An arginine on a helix, close to a tyrosine from a distant loop, marks this site on a DUF1801 domain-containing protein from Actinomycetes. The binder is a nanobody, numbered sequentially along its chain. All structures and binding outcomes here come from a structure prediction model, and none has been measured in an assay.

Target sequence: MAETSTGLSATERAAVKQRAKELRDQEKAGKSREAGTAAVLEAIAKLGDDDRSLAEGLHRVVGEVAPQLVPKTYYGFPGYANDEGKVVLFLKPSSKFKERYATFTFEDRSTLDDGDIWAVAFAAHRWSPAVEKKVRELVKAATA

Starting nanobody: EVQLVESGGGLVQAGGSLRLSCVASGITSNIYHMAWYRQPPGNERDWVATILRNMLLYADSVKGRFTVSRDNAKNTLYLQMNSLEPEDTATYYCWDDYDQIWGQGTLVTVSS

This is the structural model for those sequences.
Amino acid sequence: MAETSTGLSATERAAVKQRAKELRDQEKAGKSREAGTAAVLEAIAKLGDDDRSLAEGLHRVVGEVAPQLVPKTYYGFPGYANDEGKVVLFLKPSSKFKERYATFTFEDRSTLDDGDIWAVAFAAHRWSPAVEKKVRELVKAATA
Amino acid sequence: EVQLVESGGGLVQAGGSLRLSCVASGITSNIYHMAWYRQPPGNERDWVATILRNMLLYADSVKGRFTVSRDNAKNTLYLQMNSLEPEDTATYYCWDDYDQIWGQGTLVTVSS
């Protein structure tokens, strides 16, 4: 079995089924901040050390800089939704796809536009003062 | 703003067929990552089928009877439903995963 090719297809199939369950659970919970926070904290708790440091840091920064966003998982990743319930920011853990970095990703509804080309995803290894400074700038800009 | 409008629902006898359409309107939408869900009366919304780029996935309960397809020129997602059973009775919803929006739904009733 070609592990790489089969693994990608199997990973995508699993993600589709996971997303379907996630959407059903989230519909039942509605826009509850309490339910969303519990889901995000549970997702963070399952991460390995470096990914968890990034997710915990992001969670703190969002609460301080953009408290209007509601925690909401996106494909099982720690995420944060706007008042329409759309996840506009999430952390993709490095371990999910066996990559050497995690990624802070900003969705289409974020406000990071800058002319005709701009960044929407940022690689990070672990939380540090430099990462925190950058993430605070990005979250503020993305939610302005 | 993206909007999804489902159509094609109705009353059909068991064993019959229907084709549902979901027209996506709005700017940047492309239909590479869309899905059909259904909500039987009094029940939770359940996954039916997904199209993700070139990959087609189906719930076990509909595999072999339902086919999802798309027409990019018309921004339309289709669900061909054959060999319908009373258990297929539900409101069918289109989901755009990229834009994270639902359509309004179209009711399918399968009588025995």

That arginine and tyrosine, target R19 and Y75, meet the nanobody's CDR3. Its framework lies along the target helix from V16 to K28, while CDR2 faces target E12 and R13. Each design modifies the parent, the best design so far, and its replacements carry forward only if it outperforms that parent.

## Design 1: M55H and D99E

In CDR2, M55 rests against target E12, while D99 in CDR3 grazes target K86. The design outperforms the starting nanobody in silico and becomes the parent.

H55 lies along target T6, G7 and L8, hydrogen bonding to S5 and the T6 backbone. E99 forms a salt bridge with target R109. Binder W102 gains a hydrogen bond to target E27, and binder W47 loses target V16. Histidine's polar ring plausibly suits the exposed loop, but either replacement could explain the gain.

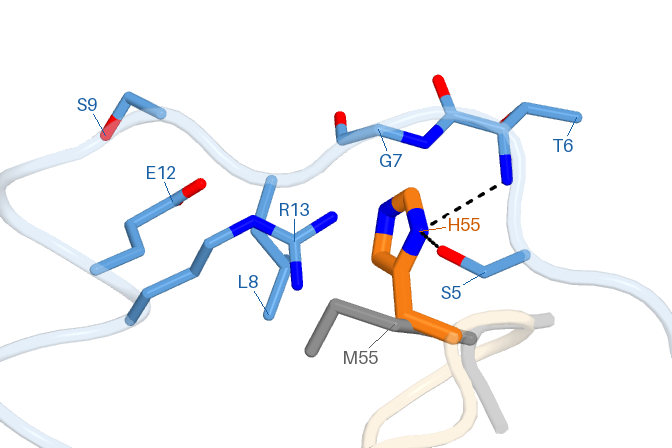
M55H near target T6, G7, L8 and E12, with the old side chain gray, the new one orange and target residues blue. Only one of the repeated predictions is pictured each time, with dashes for its possible hydrogen bonds; the description keeps to bonds found in a majority of the models.

## Design 2: N54V and E99N

N54 in CDR2 has no consistent target contact, and E99 pairs with target R109. In silico, this design underperforms the parent by a wide margin. No reliable pose emerges. Removing the charge at 99 may contribute, as may putting a branched valine in the CDR2 loop.

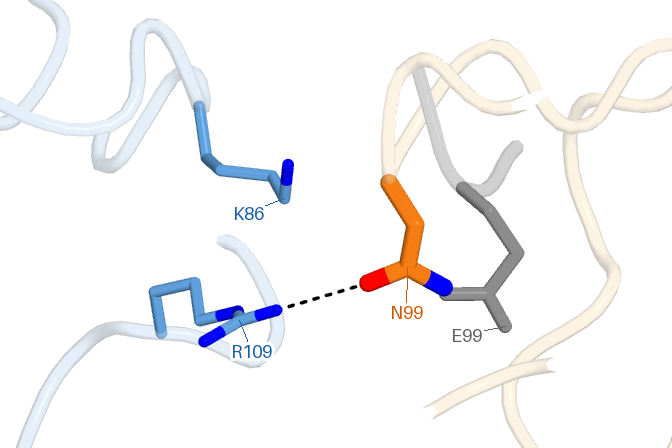
E99N with target K86 and R109.

## Design 3: I51N and D97Y

I51 in CDR2 makes no lasting contact with the target. D97 in CDR3 forms a salt bridge with target R19 and both touches and hydrogen bonds to target Y75. The pair underperforms badly in silico, and the nanobody cannot be placed with confidence. Tyrosine is bulky and cannot supply that salt bridge, while asparagine at 51 may disturb the nanobody's own core.

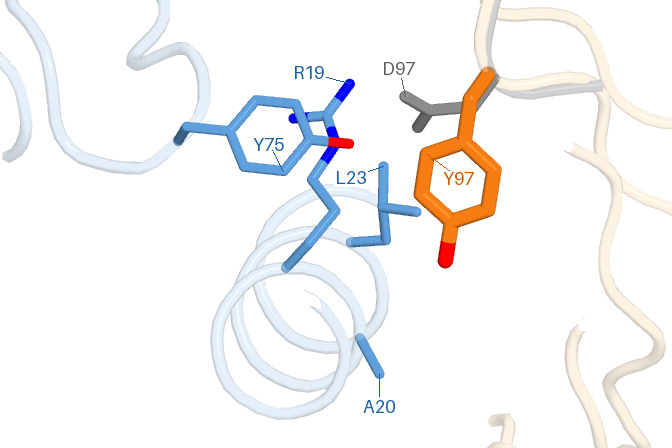
D97Y overlaid on the parent's pose, with target R19, A20, L23 and Y75.

## Design 4: N54D and L56A

Both positions are in CDR2, where N54 has no regular partner and L56 only brushes target E3. The result outperforms the parent in silico, so both replacements are kept. Neither new residue contacts the target consistently, and the contacts do not explain the gain.

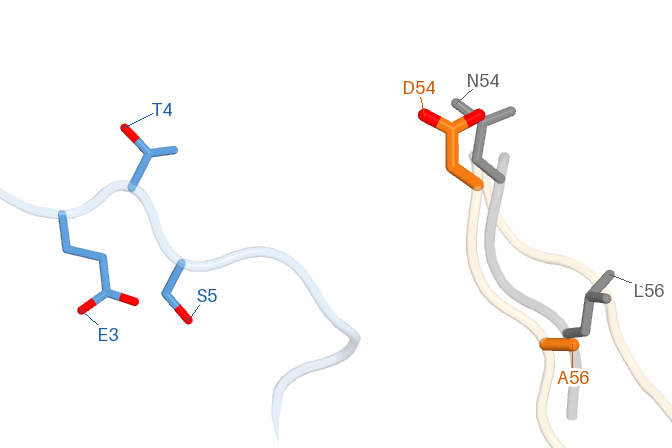
L56A and N54D with target E3, T4 and S5.

## Design 5: R53S and Y98I

R53 in CDR2 makes a salt bridge with target E12, and Y98 in CDR3 skims target K86. Replacing them gives a design that greatly underperforms in silico.

Neither new residue holds a contact, and the pose shifts. Binder H55 leaves target G7 and L8 to hydrogen bond with E12, and binder W47 moves from target A20 to K17. The lost salt bridge may have kept CDR2 aligned, though Y98I could also matter.

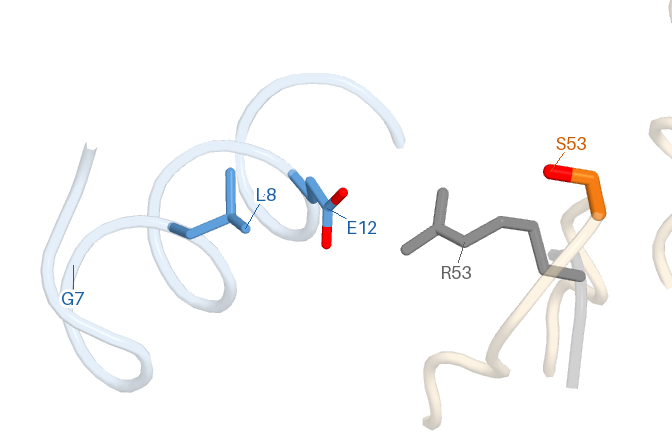
R53S with target G7, L8 and E12.

## Design 6: H55M and Q100L

H55 now sits against target T6, G7 and L8, hydrogen bonding to the G7 backbone. Q100 in CDR3 contacts target Y74, K86 and V87 and hydrogen bonds to the V87 backbone. The design underperforms severely in silico, yielding no dependable pose. Neither nonpolar side chain can reproduce those backbone hydrogen bonds, a likely part of the cost.

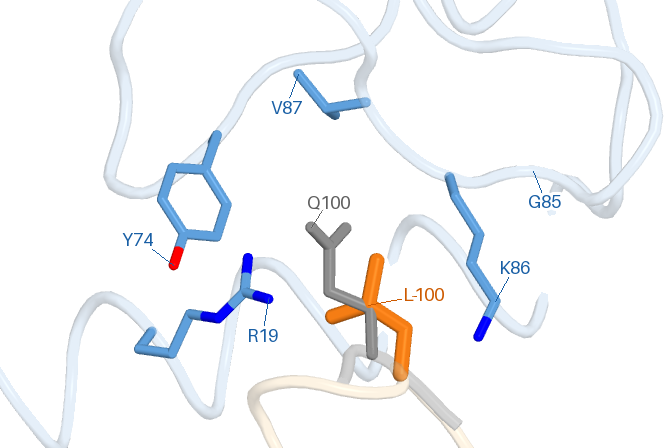
Q100L with target Y74, K86 and V87.

## Design 7: R53N and D97S

These replacements remove the charges that pair R53 with target E12 and D97 with target R19. In silico, the design underperforms the parent. The nanobody adopts a different pose, with N53 just reaching target H59 and R60, and S97 hydrogen bonding to R60. The move suggests that one or both salt bridges help select the original site.

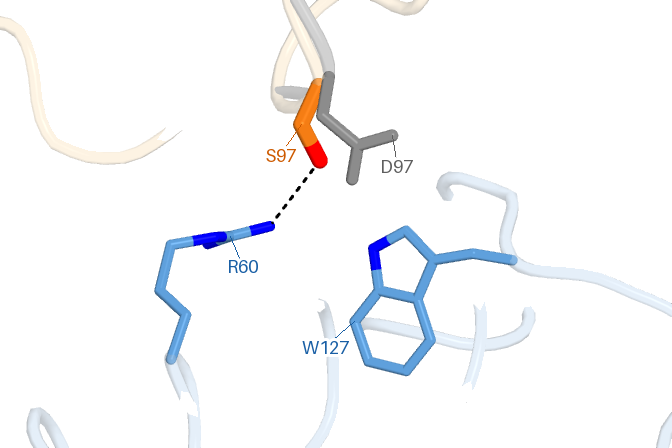
D97S with target R60 and W127, the parent overlaid on the new pose.

## Design 8: L52T and D97G

L52 in CDR2 leans on target L8, while D97 engages target R19 and Y75. This combination underperforms heavily in silico. The nanobody docks differently, with only glancing contacts from T52 to target L41 and from G97 to target E56. Losing both a nonpolar contact and a salt bridge probably leaves too little to hold the parent's pose.

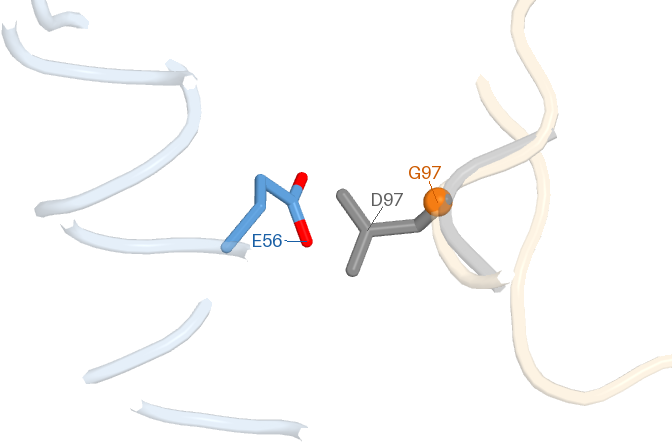
D97G with target E56, the parent overlaid on the new pose.

## Design 9: L52K and E99D

L52 contacts target L8, and in this parent E99 merely grazes target K86. The design underperforms in silico, and the gap is large.

K52 finds no stable partner, while the D99 backbone hydrogen bonds to target K86. Binder R53 loses its salt bridge to target E12, and binder H55 trades target G7 for E12. A charge beside target L8 may unsettle CDR2, although the return to aspartate at 99 is not tested separately.

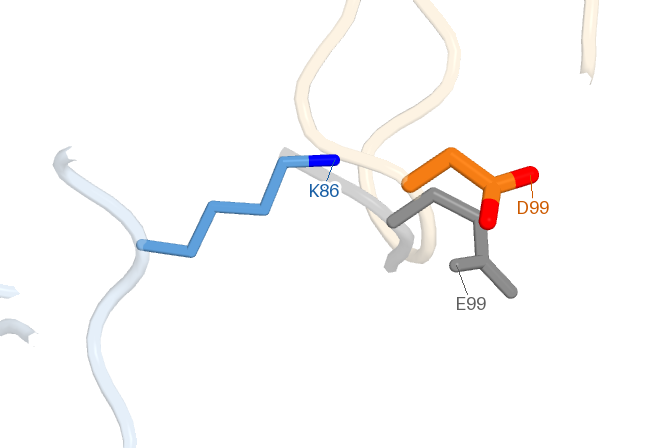
E99D with target K86.

## Design 10: T50E and L52F

In CDR2, T50 touches target V16 and L52 touches target L8. Together the replacements underperform sharply in silico, and the pose is uncertain. Glutamate would bring a charge against nonpolar V16, and phenylalanine may be too large for the space beside L8.

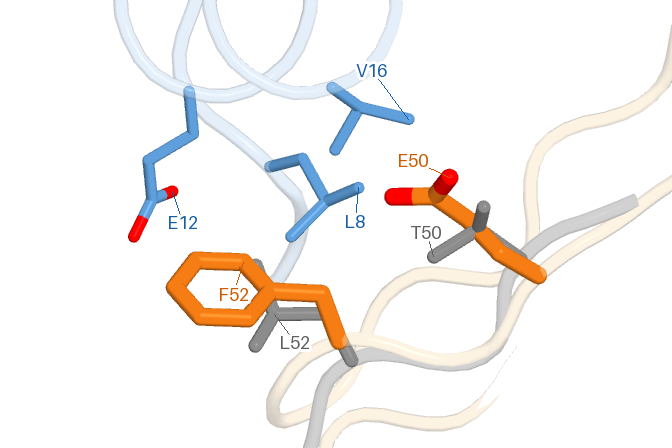
L52F and T50E overlaid on the parent's pose, with target L8, E12 and V16.

## Design 11: L52M and D97V

Methionine replaces the leucine against target L8, and valine replaces the aspartate facing target R19 and Y75. In silico, the design strongly underperforms, with no trustworthy placement. Methionine is a fairly conservative change, so the lost carboxylate is the likelier cause, but the pair cannot establish that.

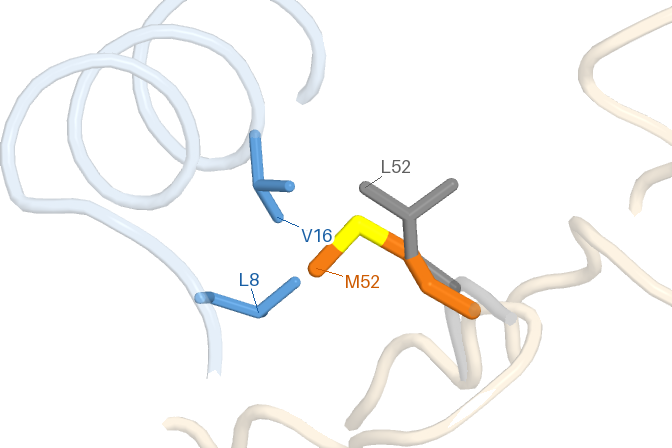
L52M overlaid on the parent's pose, with target L8 and V16.

## Design 12: L57E and Y98G

L57 in CDR2 lies across target R13, V16 and K17, while Y98 lightly touches target K86. The design underperforms the parent in silico by a long way.

E57 only brushes target K17, G98 holds no contact, and the pose shifts. The salt bridges from binder E44 to target R24 and from binder R53 to target E12 disappear. Despite the nearby positive charges, position 57 seems to need nonpolar packing, and glycine may also loosen CDR3.

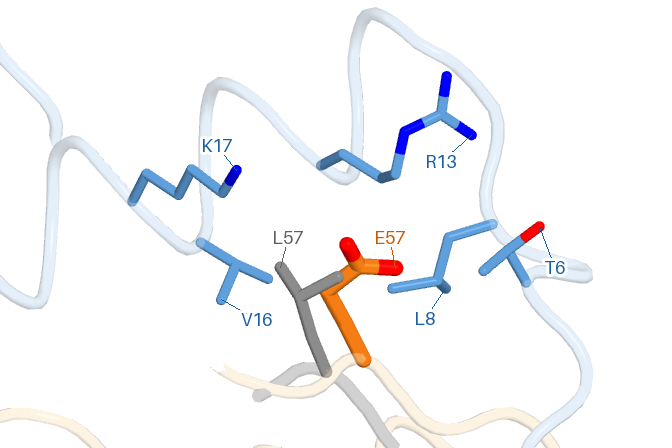
L57E with target R13, V16 and K17.

## Design 13: L57S and Q100I

L57 covers the helix around target V16, and Q100 hydrogen bonds to the backbone of target V87. This design underperforms drastically in silico. Its pose is unresolved, but serine is probably too small to cover leucine's patch, and isoleucine lacks glutamine's hydrogen-bonding amide.

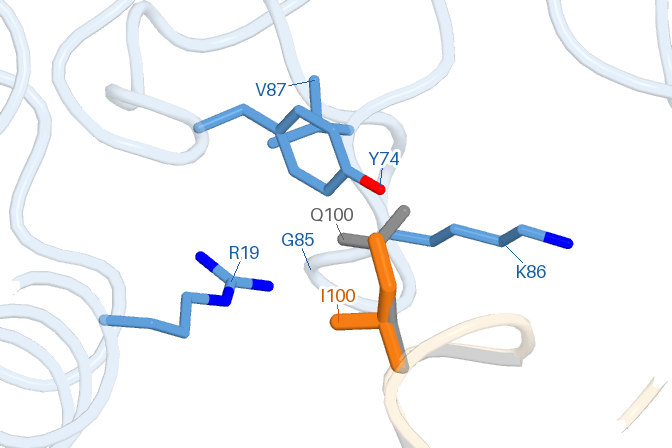
Q100I overlaid on the parent's pose, with target Y74, K86 and V87.

## Design 14: L52T and L57I

Two CDR2 leucines change: L52, against target L8, and L57, against target R13, V16 and K17. The resulting nanobody underperforms in silico.

T52 hydrogen bonds to target E12, and I57 contacts target E12, R13 and V16. Binder H55 also turns to E12, leaving target G7 and L8, while binder R53 loses its salt bridge. The new hydrogen bonds apparently do not repay those losses.

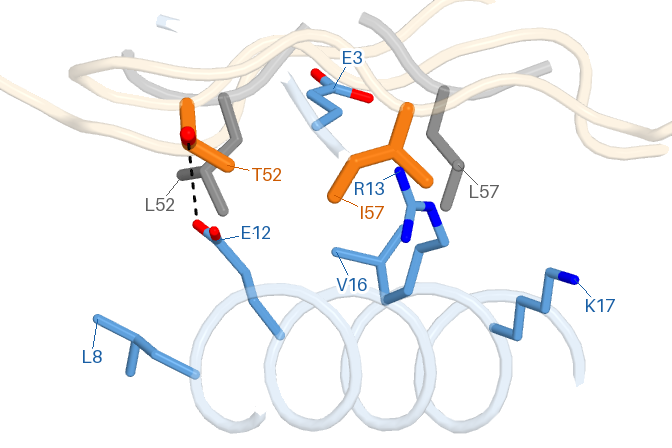
L57I and L52T with target L8, E12, R13, V16 and K17.

## Design 15: H33R and T50L

H33 in CDR1 has only marginal contact with target Y75, and T50 sits against target V16. In silico, the design underperforms by a large margin and gives no reliable pose. Both replacements add bulk and may crowd the interface, though their effects cannot be separated.

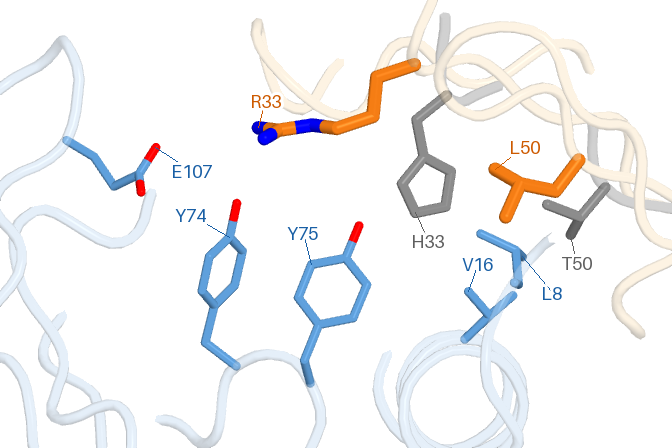
T50L and H33R with target L8, V16, Y74 and Y75.

## The final design and the site

Design 4 is the best overall, carrying N54D, M55H, L56A and D99E. It outperforms the starting nanobody in silico, and its interface is predicted with moderate confidence.

Final nanobody: EVQLVESGGGLVQAGGSLRLSCVASGITSNIYHMAWYRQPPGNERDWVATILRDHALYADSVKGRFTVSRDNAKNTLYLQMNSLEPEDTATYYCWDDYEQIWGQGTLVTVSS

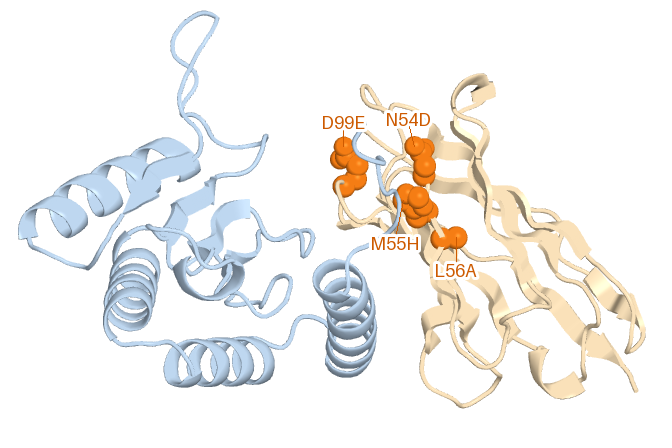
The final complex, with the target pale blue, the binder pale orange and side chains that differ from the start as orange spheres.

Because replacements come in pairs, preferences at single positions are inferences. Several contacts are never varied: binder Y37, W47 and W95 cover target V16, A20 and L23, binder E44 pairs with target R24 and K28, and binder R45 and W102 engage target E27.

In CDR3, the predictions favor aspartate at 97 for target R19 and Y75, and glutamine at 100 for the target V87 backbone. In CDR2, they favor a small residue at 50 against target V16, leucine at 52 against target L8, arginine at 53 for target E12, histidine at 55 along the target's T6–L8 loop, and leucine at 57 across target R13, V16 and K17.

The predictions disfavor designs that put charge at 50, 52 or 57, add bulk at 33 and 50, neutralize 53 or 97, or make 100 nonpolar. The modelled site prefers snug nonpolar contact along its helix, flanked by matched charges and hydrogen bonds to loop backbone.